# Designing an antibody Fv against a transposase DDE domain-containing protein

The target is a transposase DDE domain-containing protein from Hymenobacteraceae.

Target sequence: MDYSRAILSGTRSLLNQHFGTTDFKASTLDGLHLQTAVAVCHLLRNNLSKLLQILYRIDVDEQKVKKVMTCQTTAEVAENMAHLIIKRELQKVQTRFMYNRQN

Starting Fv, numbered sequentially along each chain: VH: EVQLLESGGGLVQPGGSLRLTCATSGFTSSSYVLSWVRQAPGKGLEWVSSYDDQFDDTYYADSVKGRFTISRDNSKSTLSLHMNSLRAEDSALYFCAKGVYAGSVGYYMDSWGQGTLVTVSS VL: DIQMTQSPSTLSASVGDRVTITCRASQSVLNLLAWYQQKPGKAPKLLIYTASKLQSGVPSRFSGSGSGTEFTLTISSLQPDDFATYYCQHYFNYPYTFGQGTKVEIK

Here is the predicted structure of the unmutated complex.
């Protein structure tokens, strides 16, 4: 059974939920990555406290967050943070489907 | 320009050890993964191991876990594959390859070295 | 682990032919699929990434399509330079496995 559409939809839904928005609408993982980077870049500049709360809610690896924060530019931080966010959200969706398929 | 140059291949007896190195240069991003991919004579490509250079995470194919160790030097100039307990089925041309994360959820291998040959025989 | 199965294993074709190679994943890899070309004695070369995006410097006669579990590499008009072995690879999760390869030979 090909669950590709559900995996992508689930990832988009988790992003919207954790960021508290409906602005994540892209139909591809690359599109979601770009939208996430833009959102993170805005939060880095305007509300770091909210970004840290979002990262905690998503459950991104704290040591990896610390490494990403050492990048030289805000754009680099946002790009790499978006990678961590998307991989974590996708992992949750993938685990849900793997577990359900076995059970 | 990205450059990857493998070395350290050779003839080794079963049960022996070998260290492969890949000289790396010309990387413009810190968000990349380096991989070893091998190809037995007349066979297809087999992923062996990856090193995520940003987070220092290591990954191994089940066929090499516990026998091979991937490492990256502090100067970011070489990638190594320490191979122990070598078997005949490890005989292959070993490629070093690079992929980037930037703008992507995962990586594909956009740059490849020319490979170094490992032969395990008595 | 996700297995990648290519078909056909070997394909004979003439210059000018339209060539189609199929790659099947044992479970969804979304669009996280790459195609590589390899000539004897040479390193693989990236052709297509993200299932359908053409790598810089690759001729436009190469195209990729598909998502989920079924993927296709197409060469619209085969050229002498295209006789090679082609591999798909997913990059959805580790291990990042390759297909077994498709050898395109001169007829």
């Amino acid at each position: 059974m090909d669950y590709s559409r559900a995996i992508l939809s689930g990832t988009r839904s988790l992003l919207n939920q954790h960021f508290g928005t409906t602005d994540f609408k892209a139909s591809t993982l690359d599109g979601l990555h770009l939208q996430t980077a833009v959102a993170v870049c805005h939060l880095l500049r305007n509300n770091l406290s909210k970004l840290l709360q979002i990262l905690y809610r998503i459950d991104v690896d704290e040591q990896k967050v610390k490494k990403v924060m050492t990048c030289q530019t805000t754009a680099e931080v946002a790009e790499n943070m978006a990678h961590l966010i998307i991989k974590r959200e996708l992992q949750k969706v993938q685990t849900r489907f793997m577990y359900n398929r076995q059970n | 320009e990205v450059q990857l140059l493998e070395s350290g291949g050779g003839l080794v007896q079963p049960g022996g050890s070998l260290r492969l190195t890949c000289a790396t240069s010309g990387f413009t991003s810190s968000s990349y993964v380096l991989s070893w991919v091998r190809q037995a004579p007349g066979k297809g490509l087999e992923w062996v191991s990856s090193y995520d250079d940003q987070f220092d995470d290591t990954y191994y194919a089940d066929s090499v876990k516990g026998r091979f160790t991937i490492s990256r030097d502090n100067s970011k100039s070489t990638l190594s594959l320490h191979m122990n307990s070598l078997r005949a089925e490890d005989s292959a041309l070993y490629f070093c390859a690079k992929g980037v994360y930037a703008g992507s959820v995962g990586y594909y291998m956009d740059s490849w070295g020319q490979g170094t040959l490992v032969t395990v025989s008595s | 682990d996700i297995q990648m199965t290519q078909s056909p294993s070997t394909l004979s074709a003439s210059v000018g032919d339209r060539v189609t190679i199929t790659c099947r994943a044992s479970q969804s890899v979304l669009n996280l699929l790459a195609w590589y070309q390899q000539k004897p004695g040479k390193a693989p070369k990236l052709l297509i990434y993200t299932a359908s995006k053409l790598q810089s410097g690759v001729p436009s006669r190469f195209s990729g399509s598909g998502s989920g579990t079924e993927f296709t590499l197409t060469i619209s008009s085969l050229q002498p330079d295209d006789f090679a072995t082609y591999y798909c690879q997913h990059y959805f999760n580790y291990p990042y496995t390759f297909g077994q390869g498709t050898k395109v030979e001169i007829k």

All structures here are computed, as is every judgment of whether a change strengthens, weakens or preserves binding; nothing was measured.

## CDR-H2 and the light-chain loops

Following VH Phe55Leu, the Fv is predicted to bind far less tightly than its parent, the starting design. The phenylalanine rests against target Lys64, Lys67, Val68 and Leu84, whereas the leucine variant cannot be placed reliably. A broad ring probably covers these aliphatic side chains better.

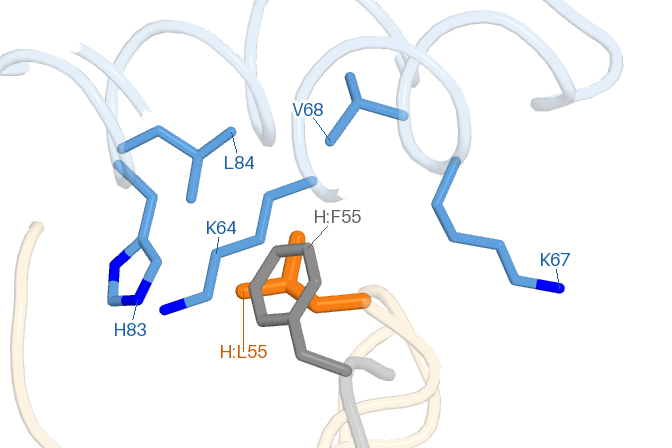
VH Phe55Leu near target Lys64, Lys67, Val68 and Leu84, with the old side chain gray, the new one orange and target residues blue. In every panel, a dashed line is a polar contact in that particular model; the text goes by what most predictions agree on, which may be fewer bonds.

It would seem that VH Ser31Gln, VH Phe55Glu and VL Gln27Asp together leave predicted affinity lower. Glu55 forms salt bridges to target Lys64 and Lys87 and a hydrogen bond to His83, but abandons Val68 and Leu84. Asp27 pairs with target Arg101, while Gln31 trades a hydrogen bond to target Asn80 for packing. The new ion pairs apparently do not repay the losses.

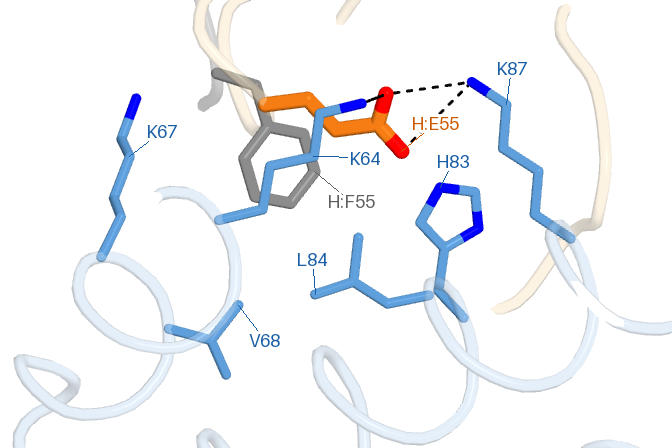
VH Phe55Glu with target Lys64, Val68, His83, Leu84 and Lys87.

For the variant with VH Phe55Gly, VL Thr50Ser and VL Tyr96Glu, modelled binding is greatly diminished. No credible binding mode emerges. Thr50 only grazes target Asp30 and Tyr96 has no steady partner, so the missing ring is the likeliest cause.

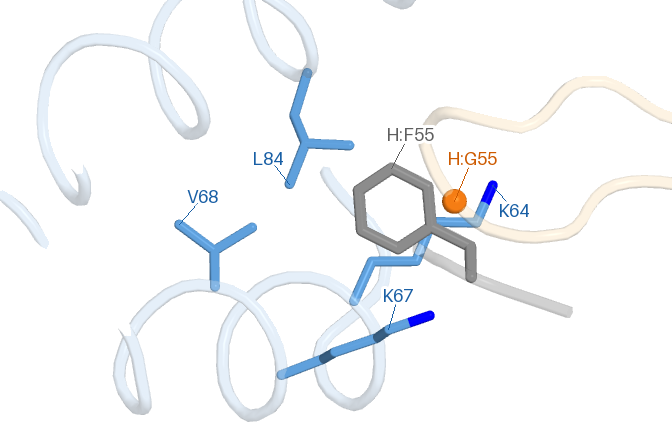
VH Phe55Gly with target Lys64, Lys67, Val68 and Leu84.

Following VL Leu30Met, the Fv is expected to bind much more weakly. The leucine nestles against target Ser4, Ile7 and Leu29; with methionine, the complex is uncertain. Both are hydrophobic, so the branched shape of leucine seems to matter.

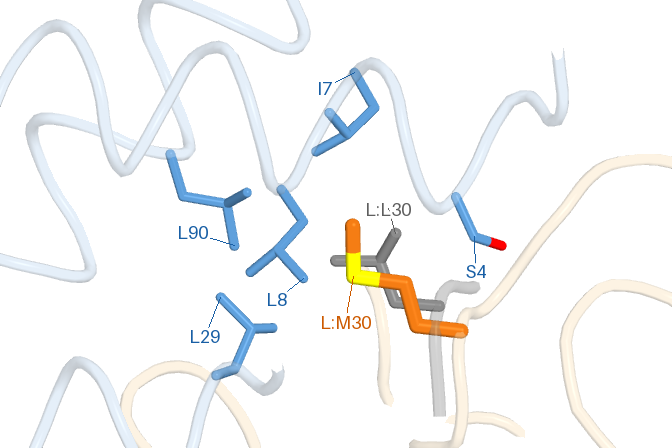
VL Leu30Met with target Ser4, Ile7, Leu8 and Leu29.

VH Phe55Tyr, VL Leu30Val and VL Phe92Ile appear to leave computed affinity far lower. Again there is no dependable pose. The added hydroxyl, the shorter valine or the loss of Phe92's ring from target Leu90 and Gln94 could each be responsible. The starting design remains the parent.

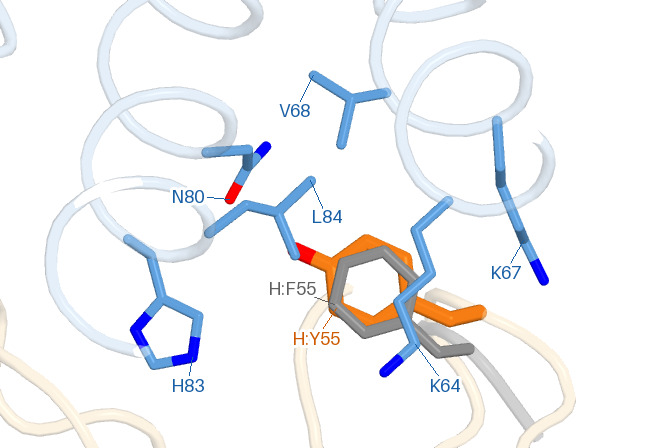
VH Phe55Tyr with target Lys64, Lys67, Val68 and Leu84.

## CDR-H3 and its neighbours

For VH Tyr101Leu, predicted binding is greatly enhanced, and this variant becomes the parent. Both side chains pack against target His83, and VL Leu32 actually loosens its hold on target Leu29, so the contacts do not explain the gain. Perhaps the smaller residue lets the loop sit more comfortably.

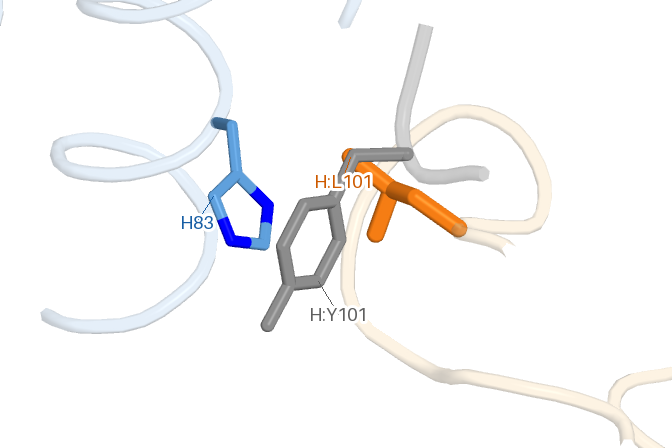
VH Tyr101Leu beside target His83.

Following VH Ser29Tyr, Phe55Leu and Ser104Gly, the Fv should bind far less tightly, by prediction, than this new parent. Position 29 stays off the target, and Leu55 keeps only target Leu84. Gly104 gives up packing on target His33 but retains the backbone hydrogen bond to His83. VH Gly103 gains a bond to target Asp30, while VH Gln54 loses its hydrogen bonds and VH Val105 leaves target Ile86. Phe55Leu, already costly alone, is the main suspect.

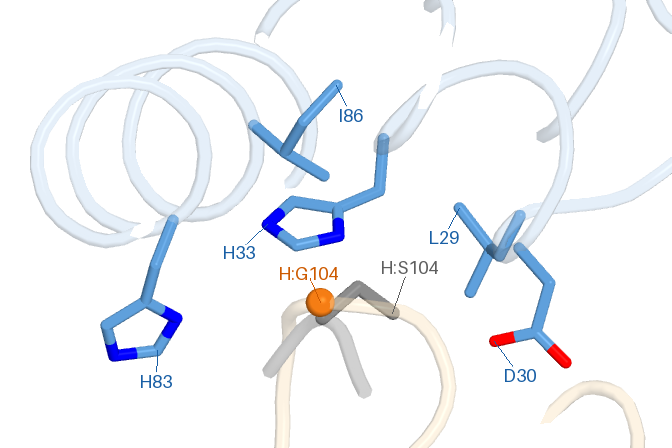
VH Ser104Gly with target Asp30, His33, His83 and Ile86.

It would seem that VH Phe55Asp, Asp57Ala and Ser104His leave modelled affinity much lower. The variant finds no convincing position on the target. It lacks both the ring and Asp57's salt bridge to target Lys64, and histidine may crowd target His33 and His83; these effects cannot be separated.

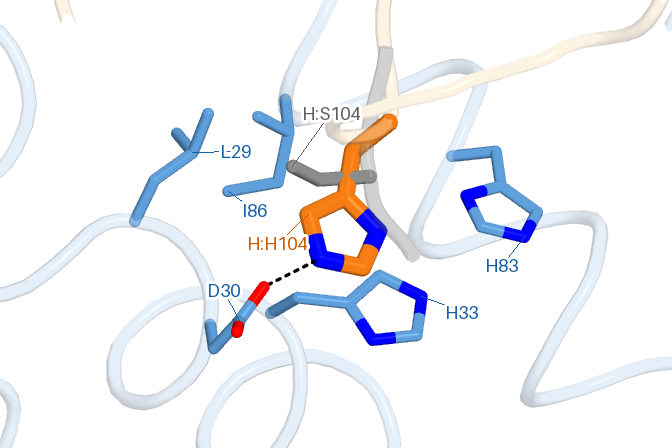
VH Ser104His with target His33, His83 and Ile86.

For VH Tyr107His, computed binding is diminished. The tyrosine merely brushes target His83, and histidine makes no lasting contact. So small a difference hardly explains the result, though the larger ring may help support the loop.

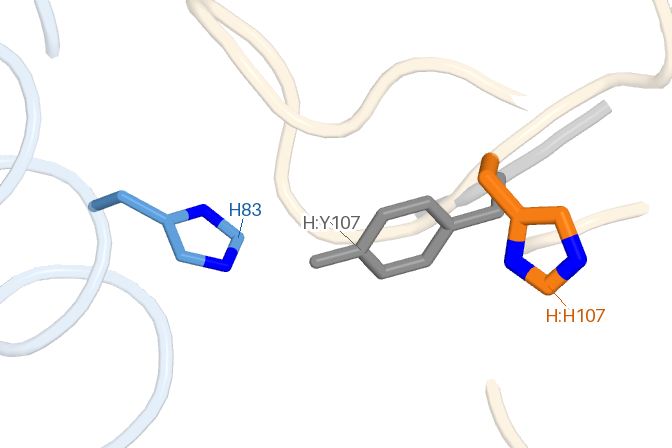
VH Tyr107His near target His83.

Following VH Ser104Tyr, VL Leu30Val and VL Phe92Met, the Fv is predicted to bind far more weakly. No trustworthy complex results. Tyrosine may be too large where the VH backbone approaches target His83, and valine probably covers less of the target's Ile7, Leu8 and Leu29. Phe92's packing on target Ile7, Leu90 and Gln94 is also at stake.

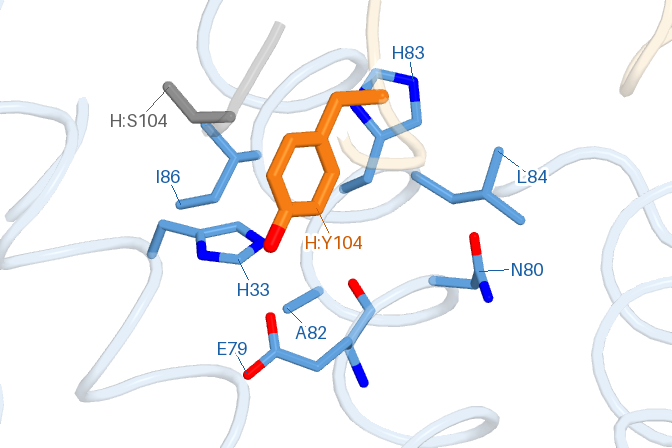
VH Ser104Tyr laid onto the parent's pose, with target His33, Asn80, His83 and Ile86.

## CDR-L1 and the patch around CDR-H2

VL Leu30Ile, Asn31Ser and Leu32Tyr seem to leave predicted affinity far lower. Ile30 keeps target Ser4 and Ile7 but loses Leu8 and Leu29. Tyr32 picks up Leu29, position 31 stays uninvolved, and VH Val105 comes away from target Ile86 and Lys87. As with methionine, a similarly hydrophobic residue appears unable to stand in for Leu30, although it is not tested alone here.

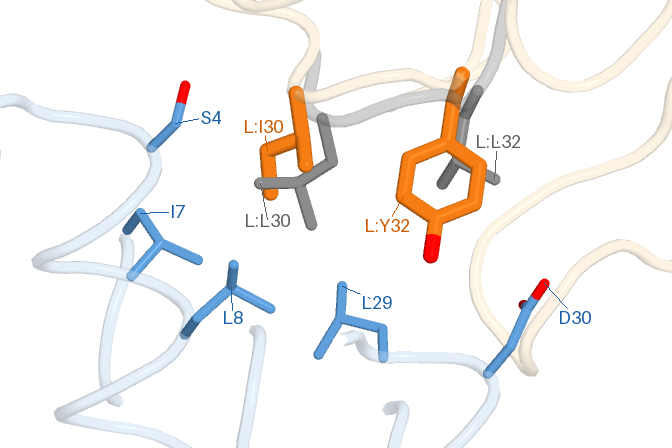
VL Leu30Ile and Leu32Tyr with target Ser4, Ile7, Leu8 and Leu29.

For the variant with VH Asp56Ala, VH Tyr59Asp and VL Gln27Thr, modelled binding is roughly preserved, and the parent is kept. Asp56's salt bridge to target Lys67 disappears, as do the hydrogen bonds from Tyr59 to target Lys87 and from Gln27 to target Arg101. These polar contacts probably add little, perhaps because water competes well for them.

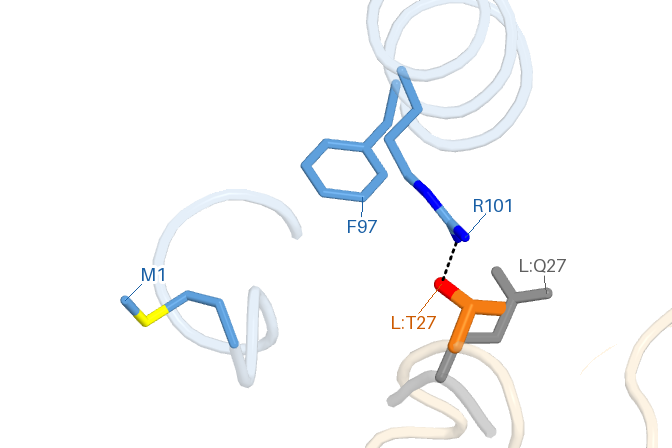
VL Gln27Thr with target Met1, Phe97 and Arg101.

Following VH Phe55Leu alone, now on the Leu101 parent, the Fv is expected to bind far less tightly. Where the ring packs on target Lys64, Val68 and Leu84, leucine only skims Lys67, Val68 and Leu84. VH Gln54 also loses its hydrogen bond to target Asn80, suggesting that the ring holds its neighbour in place.

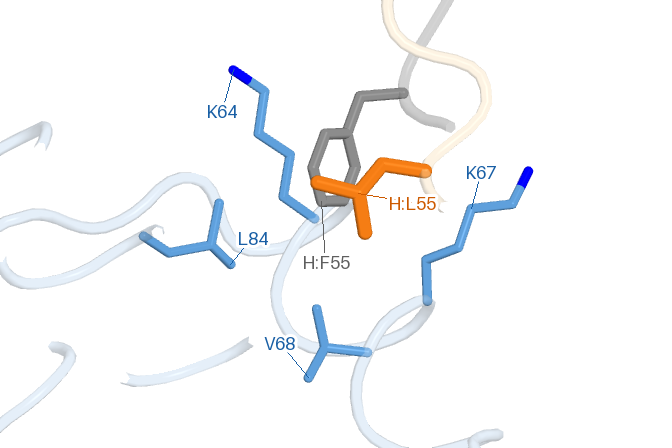
VH Phe55Leu with target Lys64, Lys67, Val68 and Leu84.

It would seem that VH Gln54Leu leaves computed affinity lower. The glutamine hydrogen-bonds to target Asn80 and has a backbone-mediated bond to target Lys67. Leucine simply leans on Asn80, while VH Phe55 takes up a backbone bond to Lys67. The asparagine's amide apparently prefers a polar partner.

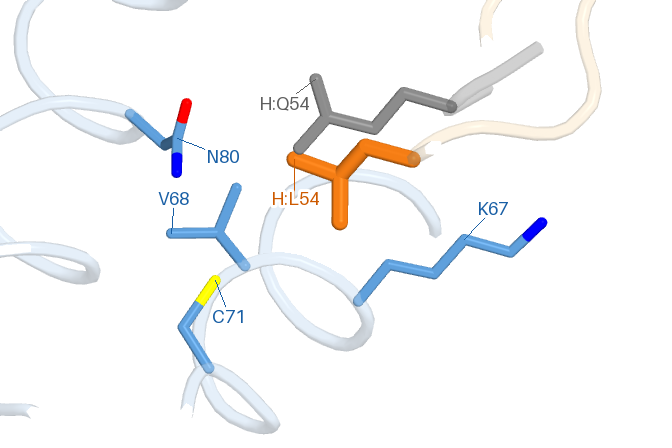
VH Gln54Leu with target Lys67, Val68, Cys71 and Asn80.

## The heavy-chain loops and CDR-L3

For the variant with VH Phe55Thr, VH Ala102Leu and VL Phe92Leu, predicted binding is greatly diminished. Its placement is too uncertain to read contacts from. Losing the VH ring could suffice, though the leucines, one near target Asp30 and the other replacing packing on target Ile7, Leu90 and Gln94, may contribute.

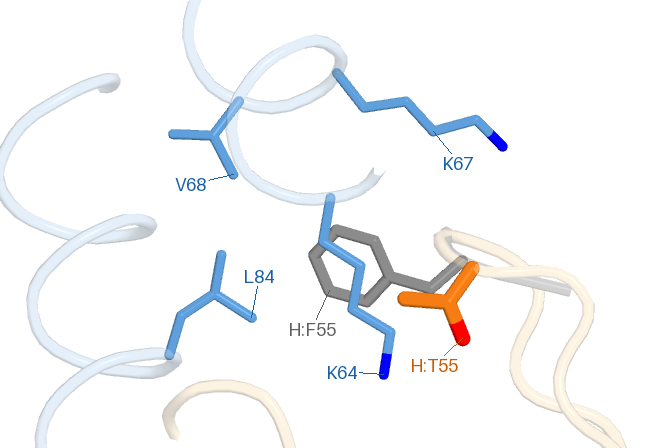
VH Phe55Thr laid onto the parent's pose, with target Lys64, Lys67, Val68 and Leu84.

Following VH Ser31Asn, VH Ser104Gly and VL Phe92Leu, the Fv is predicted to bind more tightly, and all three substitutions are kept. Asn31 hydrogen-bonds to target Asn80, which the parent's serine scarcely reaches. Gly104 loses target His33 but keeps its backbone bond to His83, while VH Gly103 and Tyr107 gain hydrogen bonds to target Asp30 and His83, respectively. Leu92 only grazes target Leu90 and Gln94. The added hydrogen bonds may outweigh the lost packing, but no single substitution can take the credit.

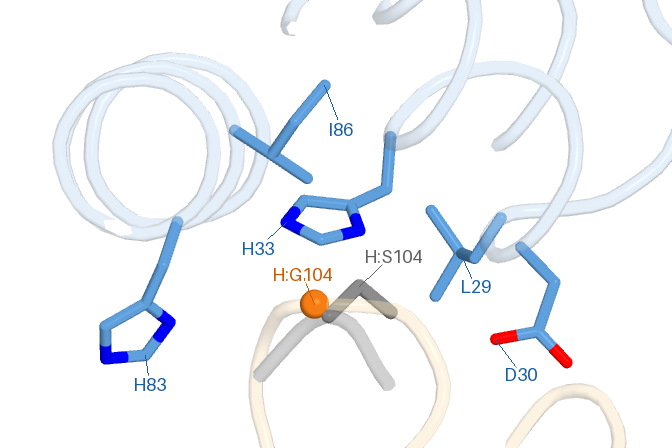
VH Ser104Gly with target Leu29, Asp30, His33, His83 and Ile86.

This last variant is the best overall. It carries VH Ser31Asn, Tyr101Leu and Ser104Gly with VL Phe92Leu, and is predicted to bind far better than the start, through a confidently modelled interface.

Final sequence: VH: EVQLLESGGGLVQPGGSLRLTCATSGFTSSNYVLSWVRQAPGKGLEWVSSYDDQFDDTYYADSVKGRFTISRDNSKSTLSLHMNSLRAEDSALYFCAKGVLAGGVGYYMDSWGQGTLVTVSS VL: DIQMTQSPSTLSASVGDRVTITCRASQSVLNLLAWYQQKPGKAPKLLIYTASKLQSGVPSRFSGSGSGTEFTLTISSLQPDDFATYYCQHYLNYPYTFGQGTKVEIK

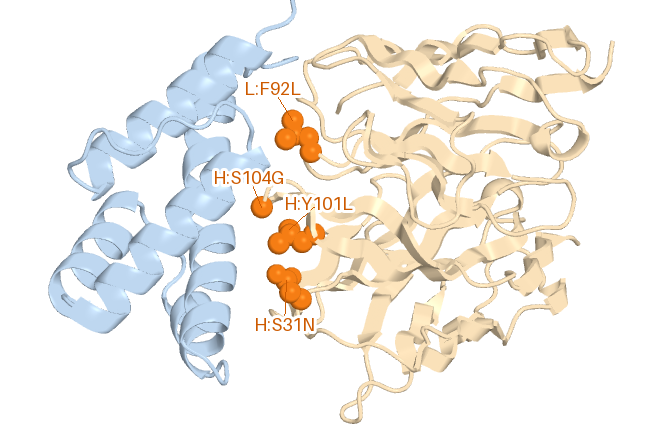
The final complex, with the target pale blue, the binder pale orange and side chains that differ from the start as orange spheres.

## What this target wants

The predictions favor two hydrophobic anchors: phenylalanine at VH 55, against target Lys64, Lys67, Val68 and Leu84, and leucine at VL 30, against target Ser4, Ile7, Leu8 and Leu29. Every variant replacing either fares worse, even when the substitution is conservative.

In CDR-H3, they favor leucine over tyrosine at VH 101 and tyrosine over histidine at VH 107, both beside target His83. Small residues at VH 104 appear suitable, with the backbone bonding to His83; bulky ones occur only in much poorer combinations. Target Asn80 is best met by hydrogen-bonding side chains: glutamine at VH 54 and, less certainly, asparagine at VH 31.

The ring at VL 92 and the polar contacts from VH 56, VH 59 and VL 27 look negotiable. Above all, the predictions argue against trading an anchor's close fit for extra salt bridges or for a merely similar hydrophobic side chain.